A surface built from helices poses a chemical problem for a binder. The helical backbone has already spent most of its hydrogen bonds on itself, so recognition rests largely on side chains. At this site, on an ESAT-6-like protein from Eubacteriales, nonpolar groups lie among amides, acids and lysines, and the binder must cover the former without leaving the latter cut off from water and unpaired.

The target sequence is: MGKMTVTPQTMNTIANDIENKINDWTDAVQKIYKLKDEMDAMWDGTANDAFNNMFAEDAPKFNNLAKLMQEYSTAIKTAANKYIQGEEEVKGIVSKR

The starting binder, a nanobody of 124 residues, is: QVQLQESGGGLVQAGGSLRLSCAASEHILSSYPVGWFRQAPGKEREFVAAIGGRDDKTYYADSVKGRFTISRDNAKRTQYLQMSSLKPEDTAVYYCAAAFLFGSNYREEGFAYWGQGTQVTVSS

This is the structural model for those sequences.
Amino acid sequence: MGKMTVTPQTMNTIANDIENKINDWTDAVQKIYKLKDEMDAMWDGTANDAFNNMFAEDAPKFNNLAKLMQEYSTAIKTAANKYIQGEEEVKGIVSKR
Amino acid sequence: QVQLQESGGGLVQAGGSLRLSCAASEHILSSYPVGWFRQAPGKEREFVAAIGGRDDKTYYADSVKGRFTISRDNAKRTQYLQMSSLKPEDTAVYYCAAAFLFGSNYREEGFAYWGQGTQVTVSS
């Protein structure tokens, strides 16, 4: 369990973790598609049917979900940057004395 | 914000060569499947080429096989389309696109992010 403190560093860590998870699960889905293609080359139909039932639709749905998750990561990074910029602006004002 | 930016378009004589580049704003997308589409005036956008993210397998439309080569440099978060033996019918706006995975086809709906396009004009 991490700290409750919200900082630009912890925000960026969370965003990077989201991106790593996107890569991990899309890689797993890609392996399923690759296995389906190999089985179609060797076997009539059966694994293809199980694949279609499991996922119901083709790659656009998985890509749309991954895109949504990526957009949350990007938003978190944008918010972290705004905190950094705000701190630097205040620091610059105070140091000009 | 995830963004793709094409560059390298321009005017070239028939028989010439041109290299298009597509840069991604996020490093995670530089390892994912990427592709190129093109749209000539008055025509539908059509698939040109793609490269798989994890296995680097390449795919080409029949109209460009043997003339175009897709590649990428993940360290630079950039993918390239090398176009050779250009013909006037290659004249189009070229768009780069990115996906998180391929589902065995190259339809527009399978790509999550799109660039704004770069014009390629091939004169006779």

Numbering is sequential along each chain, with no antibody scheme applied. All structures and binding effects here, however plausible, are computed and not measured.

At the start, the binder's CDR3 loop lays F100 and L101 against the target's helices, while Y32 in CDR1 and R54 in CDR2 meet the target around N23, T26 and D27. Every change is made to the binder, and each variant is built on and compared with the best design so far.

How should the L101I variant rank against the starting design? Above it in predicted binding, so the change is kept. The leucine in CDR3 rests on target T26, V29 and F62, with a backbone hydrogen bond to N63. Isoleucine preserves all of this and also reaches Q30, Y33 and A59, although binder F100 loses touch with target Q70. Branching closer to the backbone seems to suit this largely nonpolar patch.

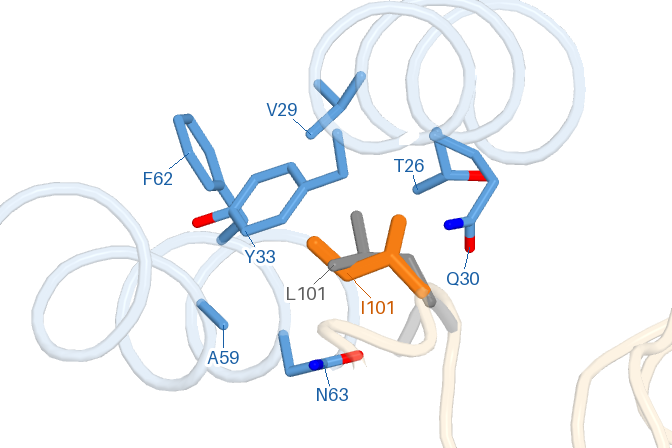
L101I among target T26, V29, Y33 and F62, with the old side chain gray, the new one orange and target residues blue. The close-ups each come from a single predicted structure, whose polar contacts are dashed; the text follows the consensus of the predictions, so the two can differ.

What is the likely effect of F102Y/S104L? A predicted loss in binding, and the pair is dropped. CDR3 position 102 bonds to target Q30 through its backbone with either ring. Leucine at 104, however, cannot replace the serine's hydrogen bond to target D37 and finds no lasting partner. Binder I101 also slips off target Y33 and A59. The missing hydroxyl is a plausible cause, though neither change is tested alone.

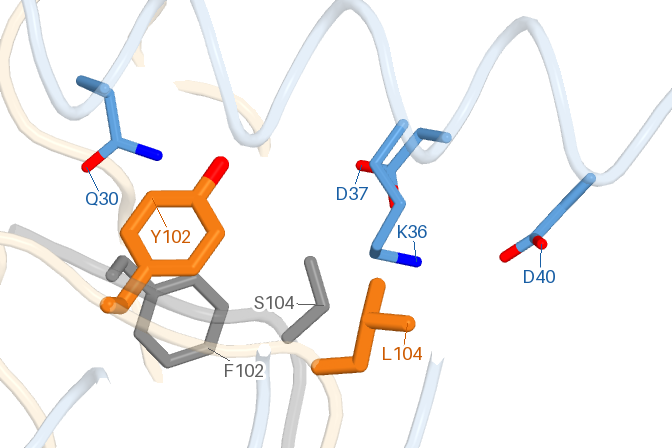
F102Y/S104L near target Q30, K36 and D37.

Could Y32T/R54T cost the binder some of its grip? Yes, the predicted grip loosens greatly, and the pair is discarded. Y32 lies against target N23 and bonds to its backbone, while R54 hydrogen-bonds to N23 and T26 and forms a salt bridge with D27. Threonine is probably too short for these jobs, but the variant cannot be placed reliably on the target, so its contacts and each change's share of the loss are unknown.

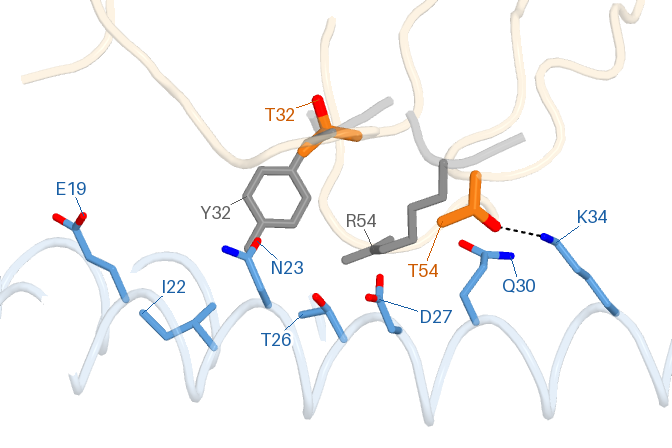
Y32T/R54T beside target N23, T26 and D27.

Can I order G103D without worrying about losing binding? Yes, predicted binding improves greatly, and the change is carried forward. The CDR3 glycine only grazes target Y33. Aspartate packs against Y33 and A56, hydrogen-bonds to the A56 backbone and forms a salt bridge with K36. Binder S104 and R107 also gain hydrogen bonds to target K36 and N53, respectively. This network apparently outweighs both the nearby negative charge of target D37 and the loss of I101's contact with A59.

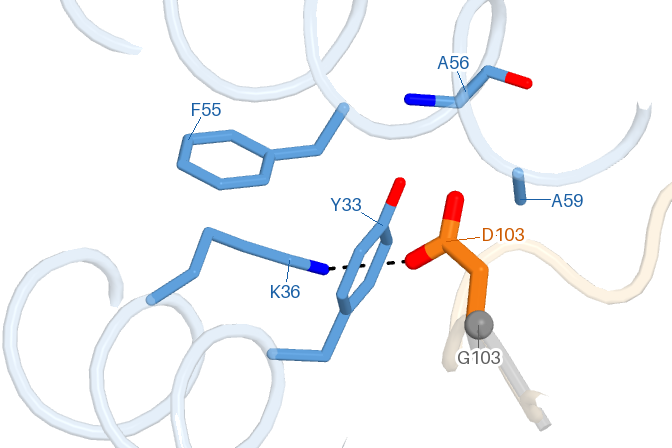
G103D with target Y33, K36 and A56.

Which better describes the S31T variant, a stronger binder or a weaker one? Neither, as it is predicted to bind about equally, and serine stays. Both residues only brush target N23 from CDR1, so the extra methyl group seems to have little to cover. Binder D103 stops packing on target A56, with no evident cost.

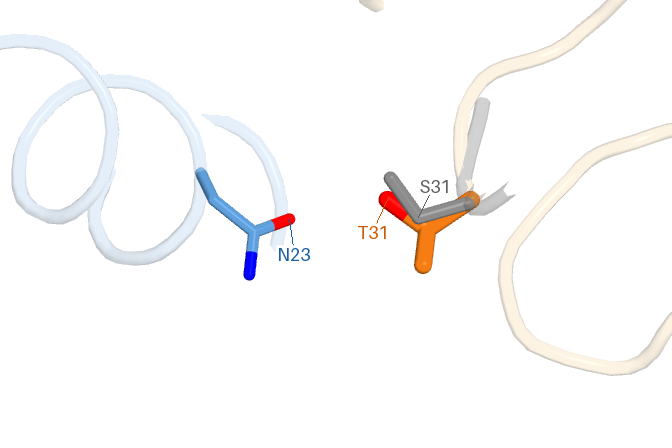
S31T next to target N23.

Where should G110D rank against the best design so far? About level in predicted binding, so it is not adopted. This CDR3 position bonds to target N63 through its backbone, which aspartate does as well as glycine, and the acid finds no partner of its own. Binder I101 gains packing on N63, while the D103 packing on target A56 and the hydrogen bonds from S104 to K36 and R107 to N53 lapse. These shifts add up to little.

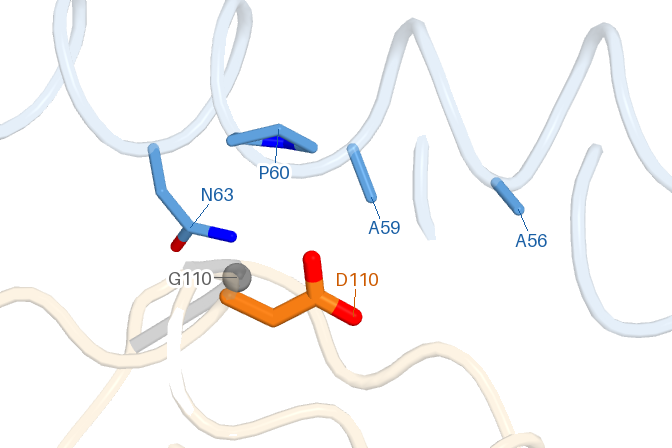
G110D near target A59, P60 and N63.

What is S31R likely to do? Probably nothing much to predicted binding, and serine stays again. Arginine turns a glancing touch on target N23 into real packing, but forms no salt bridge. Burying a little of a flexible side chain at the rim of an interface may simply be worth little.

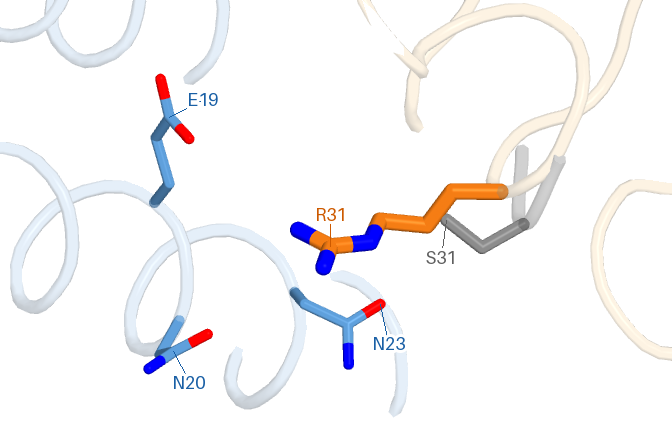
S31R near target E19, N20 and N23.

Could P33Y/I101V weaken the binder's hold? Yes, by a large predicted margin, and both changes are set aside. At binder position 33 in CDR1, proline skims target Q30 and tyrosine merely skims K34. Valine at 101 keeps target V29 and Y33, giving up T26 for Q30 and A59. The whole binder shifts, making new bonds to Q30 but pulling Y32 off target N23. Replacing a rigid proline may reshape CDR1, though this pair cannot separate the causes.

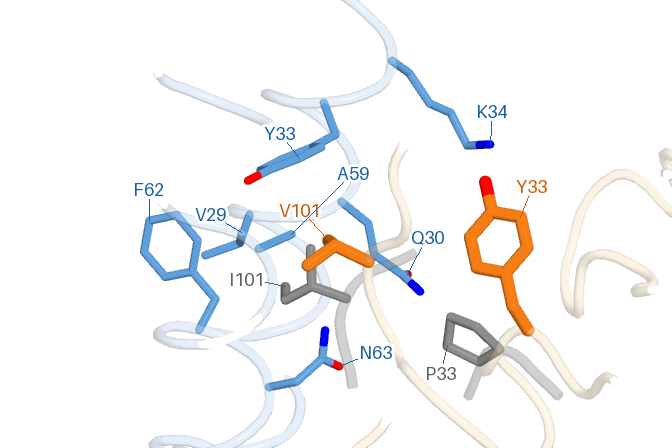
P33Y/I101V with target V29, Q30, Y33 and K34.

Is F100Y/A112V safe to order as far as binding goes? Yes, binding is predicted to improve, and both CDR3 changes are kept. Tyrosine loses the phenylalanine's contact with target Q70 but retains I22, T26, A66 and K67, along with the backbone bond to N63. Valine at 112 keeps the alanine's packing and backbone bond at target K67 and extends to N63 and N64. That added coverage could explain the gain, but the credit cannot be divided.

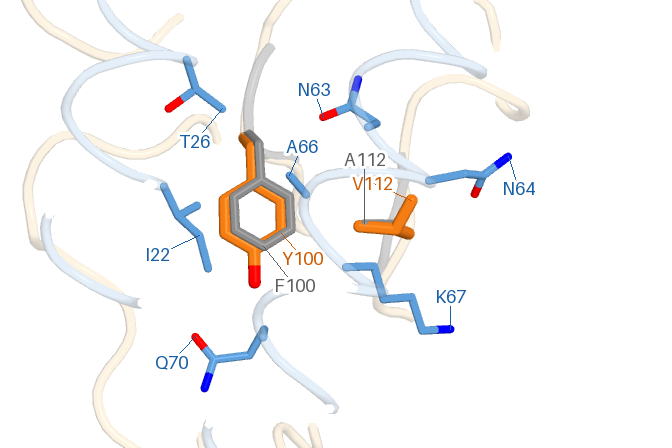
F100Y/A112V against target I22, T26, N63, N64 and K67.

Is Y100H/G110L a stronger binder than the best design so far, or a weaker one? A weaker one by prediction, so it goes no further. The smaller, more polar histidine stays on target T26 and A66 but no longer covers I22 and K67. Leucine at 110 adds packing on target A59 and P60, yet binder D103 loses its salt bridge with K36 and Y32 comes off N23. Either change could be responsible.

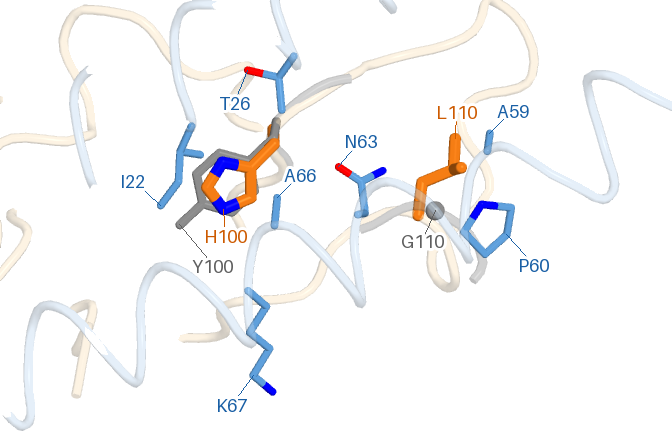
Y100H/G110L with target I22, T26, A59, P60 and K67.

How should D103M be ranked? Below the best design so far in predicted binding, so aspartate stays. Methionine packs on target A59 but gives up Y33 and the salt bridge with K36, and binder S104 loses its bond to that lysine too. Removing the acid ends the like-charge approach to target D37, but pairing with K36 appears to be worth more than that relief.

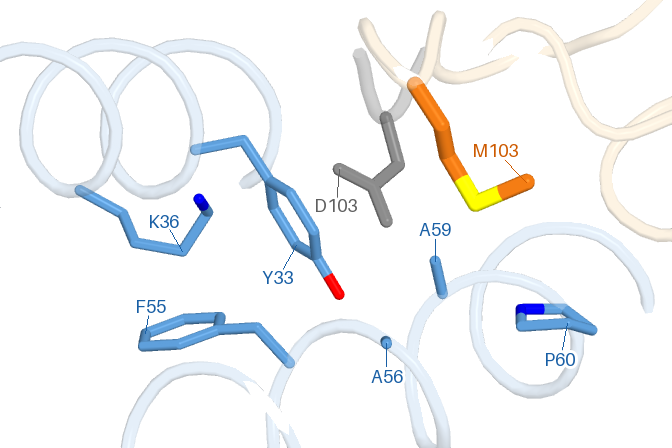
D103M near target Y33, K36 and A59.

What is the likely effect of E109W? No real change in predicted binding, and glutamate is retained. In CDR3, the glutamate leans on target P60, whereas tryptophan lies on A56 and E57. The loop also swaps partners: binder N105 takes over from S104 at target K36, and Y106 replaces N105 and R107 on A56 while bonding to N53. The large ring seems to rearrange the interface without enriching it.

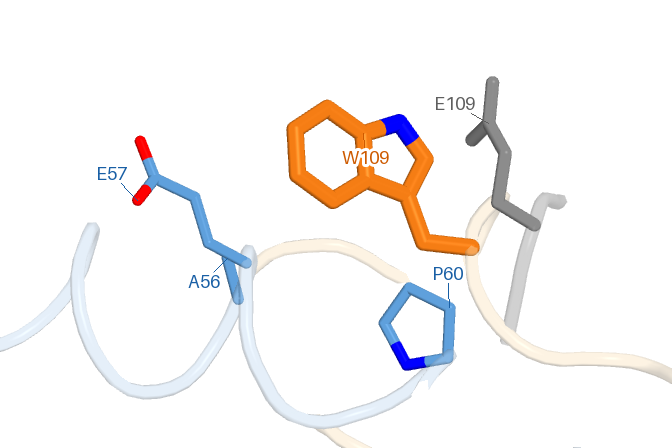
E109W beside target A56, E57 and P60.

Could D103W/G110H cost the binder some grip? Yes, the predicted grip loosens, and neither change is kept. Tryptophan spreads over target Y33, D37, F55 and A56, and histidine adds packing on A59 and P60. However, the salt bridge to target K36 disappears, as does the bond from binder S104 to that lysine. The methionine variant suggests that losing the acid is enough to hurt, although the histidine may contribute.

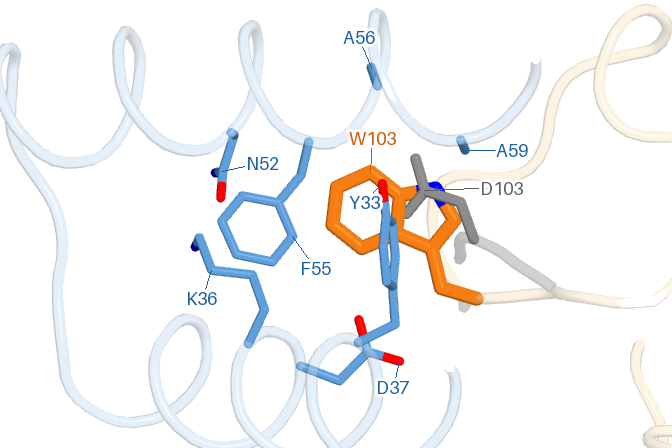
D103W among target Y33, K36, D37, F55 and A56.

Can I order I101V alone without worrying about binding? Yes, predicted binding holds about steady, though isoleucine stays in place. Valine keeps target T26, V29 and Y33 and the backbone bond to N63, trading F62 for Q30. Both side chains branch next to the backbone, which may matter more than an extra carbon. This points to P33Y as the likelier problem in the earlier pair, although that pair was built on an earlier design.

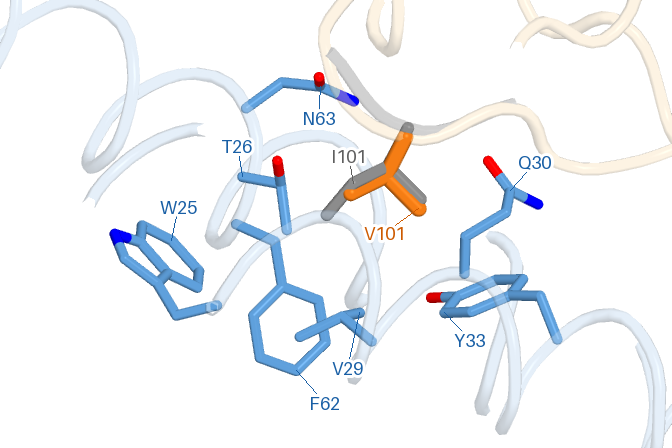
I101V with target T26, V29, Y33 and F62.

Does I101Y make a stronger binder or a weaker one? A much weaker one, by prediction, and it is dropped. Tyrosine touches target V29, Q30 and Y33 but loses T26 and F62. The disturbance spreads: binder Y32 moves from target N23 to T26, R54 loses its bond to T26, and D55 in CDR2 loses a salt bridge with target K34. The ring is probably too bulky to sit where compact aliphatic groups fit.

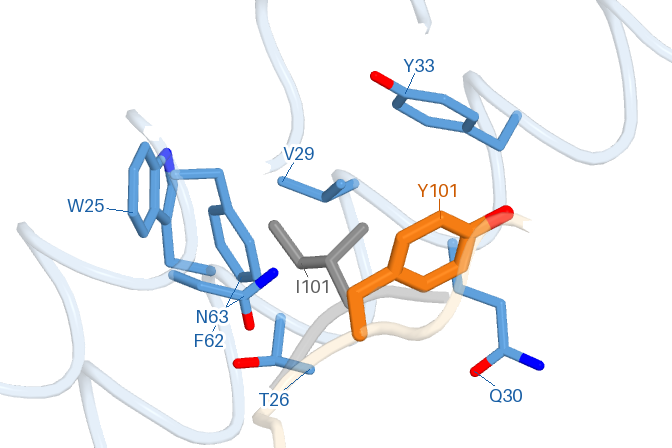
I101Y against target T26, V29, Y33 and F62.

Where should Y32N/I101Y rank against the best design so far? Far below it in predicted binding, so the pair is not kept. Asparagine finds no stable contact in place of Y32's packing on target N23, and tyrosine at 101 again misses target T26 and F62. The salt bridges from binder D55 and D103 vanish, along with the F102 backbone bond to target Q30. Because I101Y alone does great predicted harm, this variant says little about position 32.

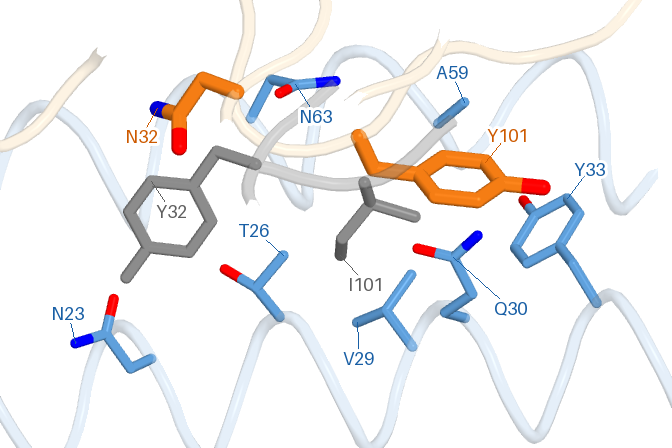
Y32N/I101Y near target N23, T26, V29 and Y33.

What is G110F/Y113D likely to do? Cause a large loss in predicted binding, and both changes are discarded. Phenylalanine reaches target Y33 and A59, while aspartate at CDR3 position 113 replaces the tyrosine's packing on target K67 with a salt bridge. These look attractive locally, but the binder shifts, taking Y32 off target N23 and breaking R54's contacts with T26 and D27. The new ring may act as a wedge, though losing Y113 could matter too.

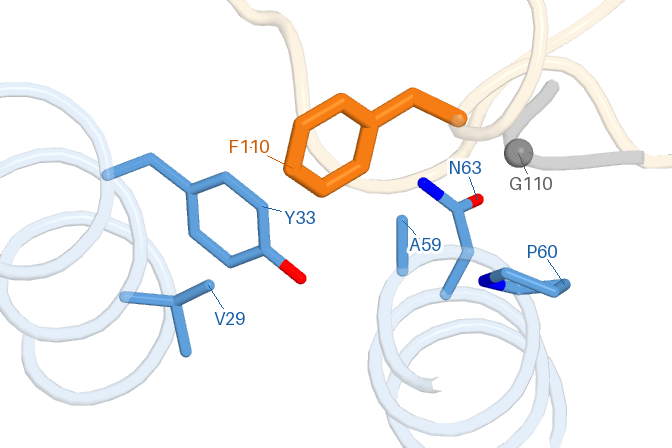
G110F near target Y33, A59, P60 and N63.

Could R54W/Y100L loosen the binder's hold? Yes, the predicted hold is far weaker, and the pair is set aside. Tryptophan lies on target Q30 and K34, abandoning the arginine's packing on T26 and D27 and its hydrogen bond to T26. Binder D55 also loses its salt bridge with K34. Leucine at 100 keeps target A66 and K67 but falls short of I22 and T26. Both changes uncover T26, and their effects cannot be separated.

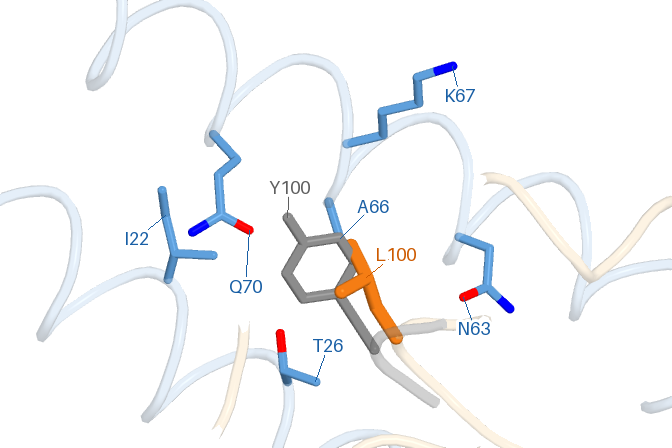
Y100L with target I22, T26, A66 and K67.

Can I order R54K/Y100T without risking binding? No, predicted binding drops steeply, and neither change is adopted. Lysine preserves the charge but only grazes target D27, suggesting that arginine's reach and flat hydrogen-bonding group matter. Threonine at 100 adds a hydrogen bond to target N63 and keeps A66, but leaves I22, T26 and K67. Binder Y32 and D55 also lose their hold on target N23 and K34. Again, either change or both may be at fault.

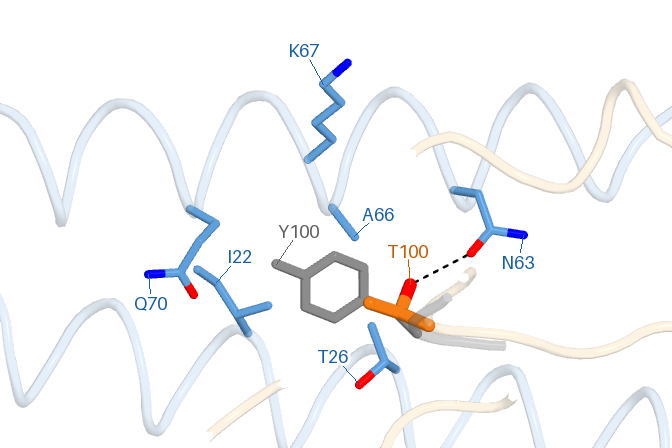
Y100T with target I22, T26, N63 and A66.

The best design overall carries F100Y/I101-for-leucine packing together with the other retained changes, in full F100Y/L101I/G103D/A112V. It is predicted to bind far better than the start, with a confidently modelled interface.

Its sequence is: QVQLQESGGGLVQAGGSLRLSCAASEHILSSYPVGWFRQAPGKEREFVAAIGGRDDKTYYADSVKGRFTISRDNAKRTQYLQMSSLKPEDTAVYYCAAAYIFDSNYREEGFVYWGQGTQVTVSS

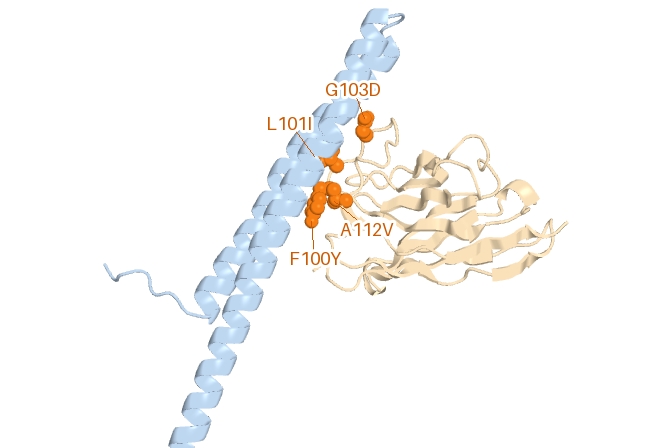
The final complex, with the target pale blue, the binder pale orange and side chains that differ from the start as orange spheres.

For this target, the predictions favor a CDR3 that combines fitted packing with a well-placed charge. Binder position 101 wants a compact branched group, isoleucine or valine, against target T26, V29 and Y33, and position 103 wants aspartate facing target K36. These preferences rest on single changes. Paired changes give weaker support for a large aromatic ring at 100 over target I22, T26, A66 and K67, valine at 112, serine at 104, arginine at 54, and keeping Y32, P33 and Y113. Backbone bonds to target N63 persist through many substitutions, while binder positions 31 and 109 tolerate change without predicted gain.

The predictions argue against tyrosine at 101 and against trading the acid at 103 for a hydrophobic group. They also counsel caution with smaller residues at 100 and bulky ones at 110, both tried only alongside other changes. A new contact is of little use here if it comes at the expense of those already seating the binder on the helices.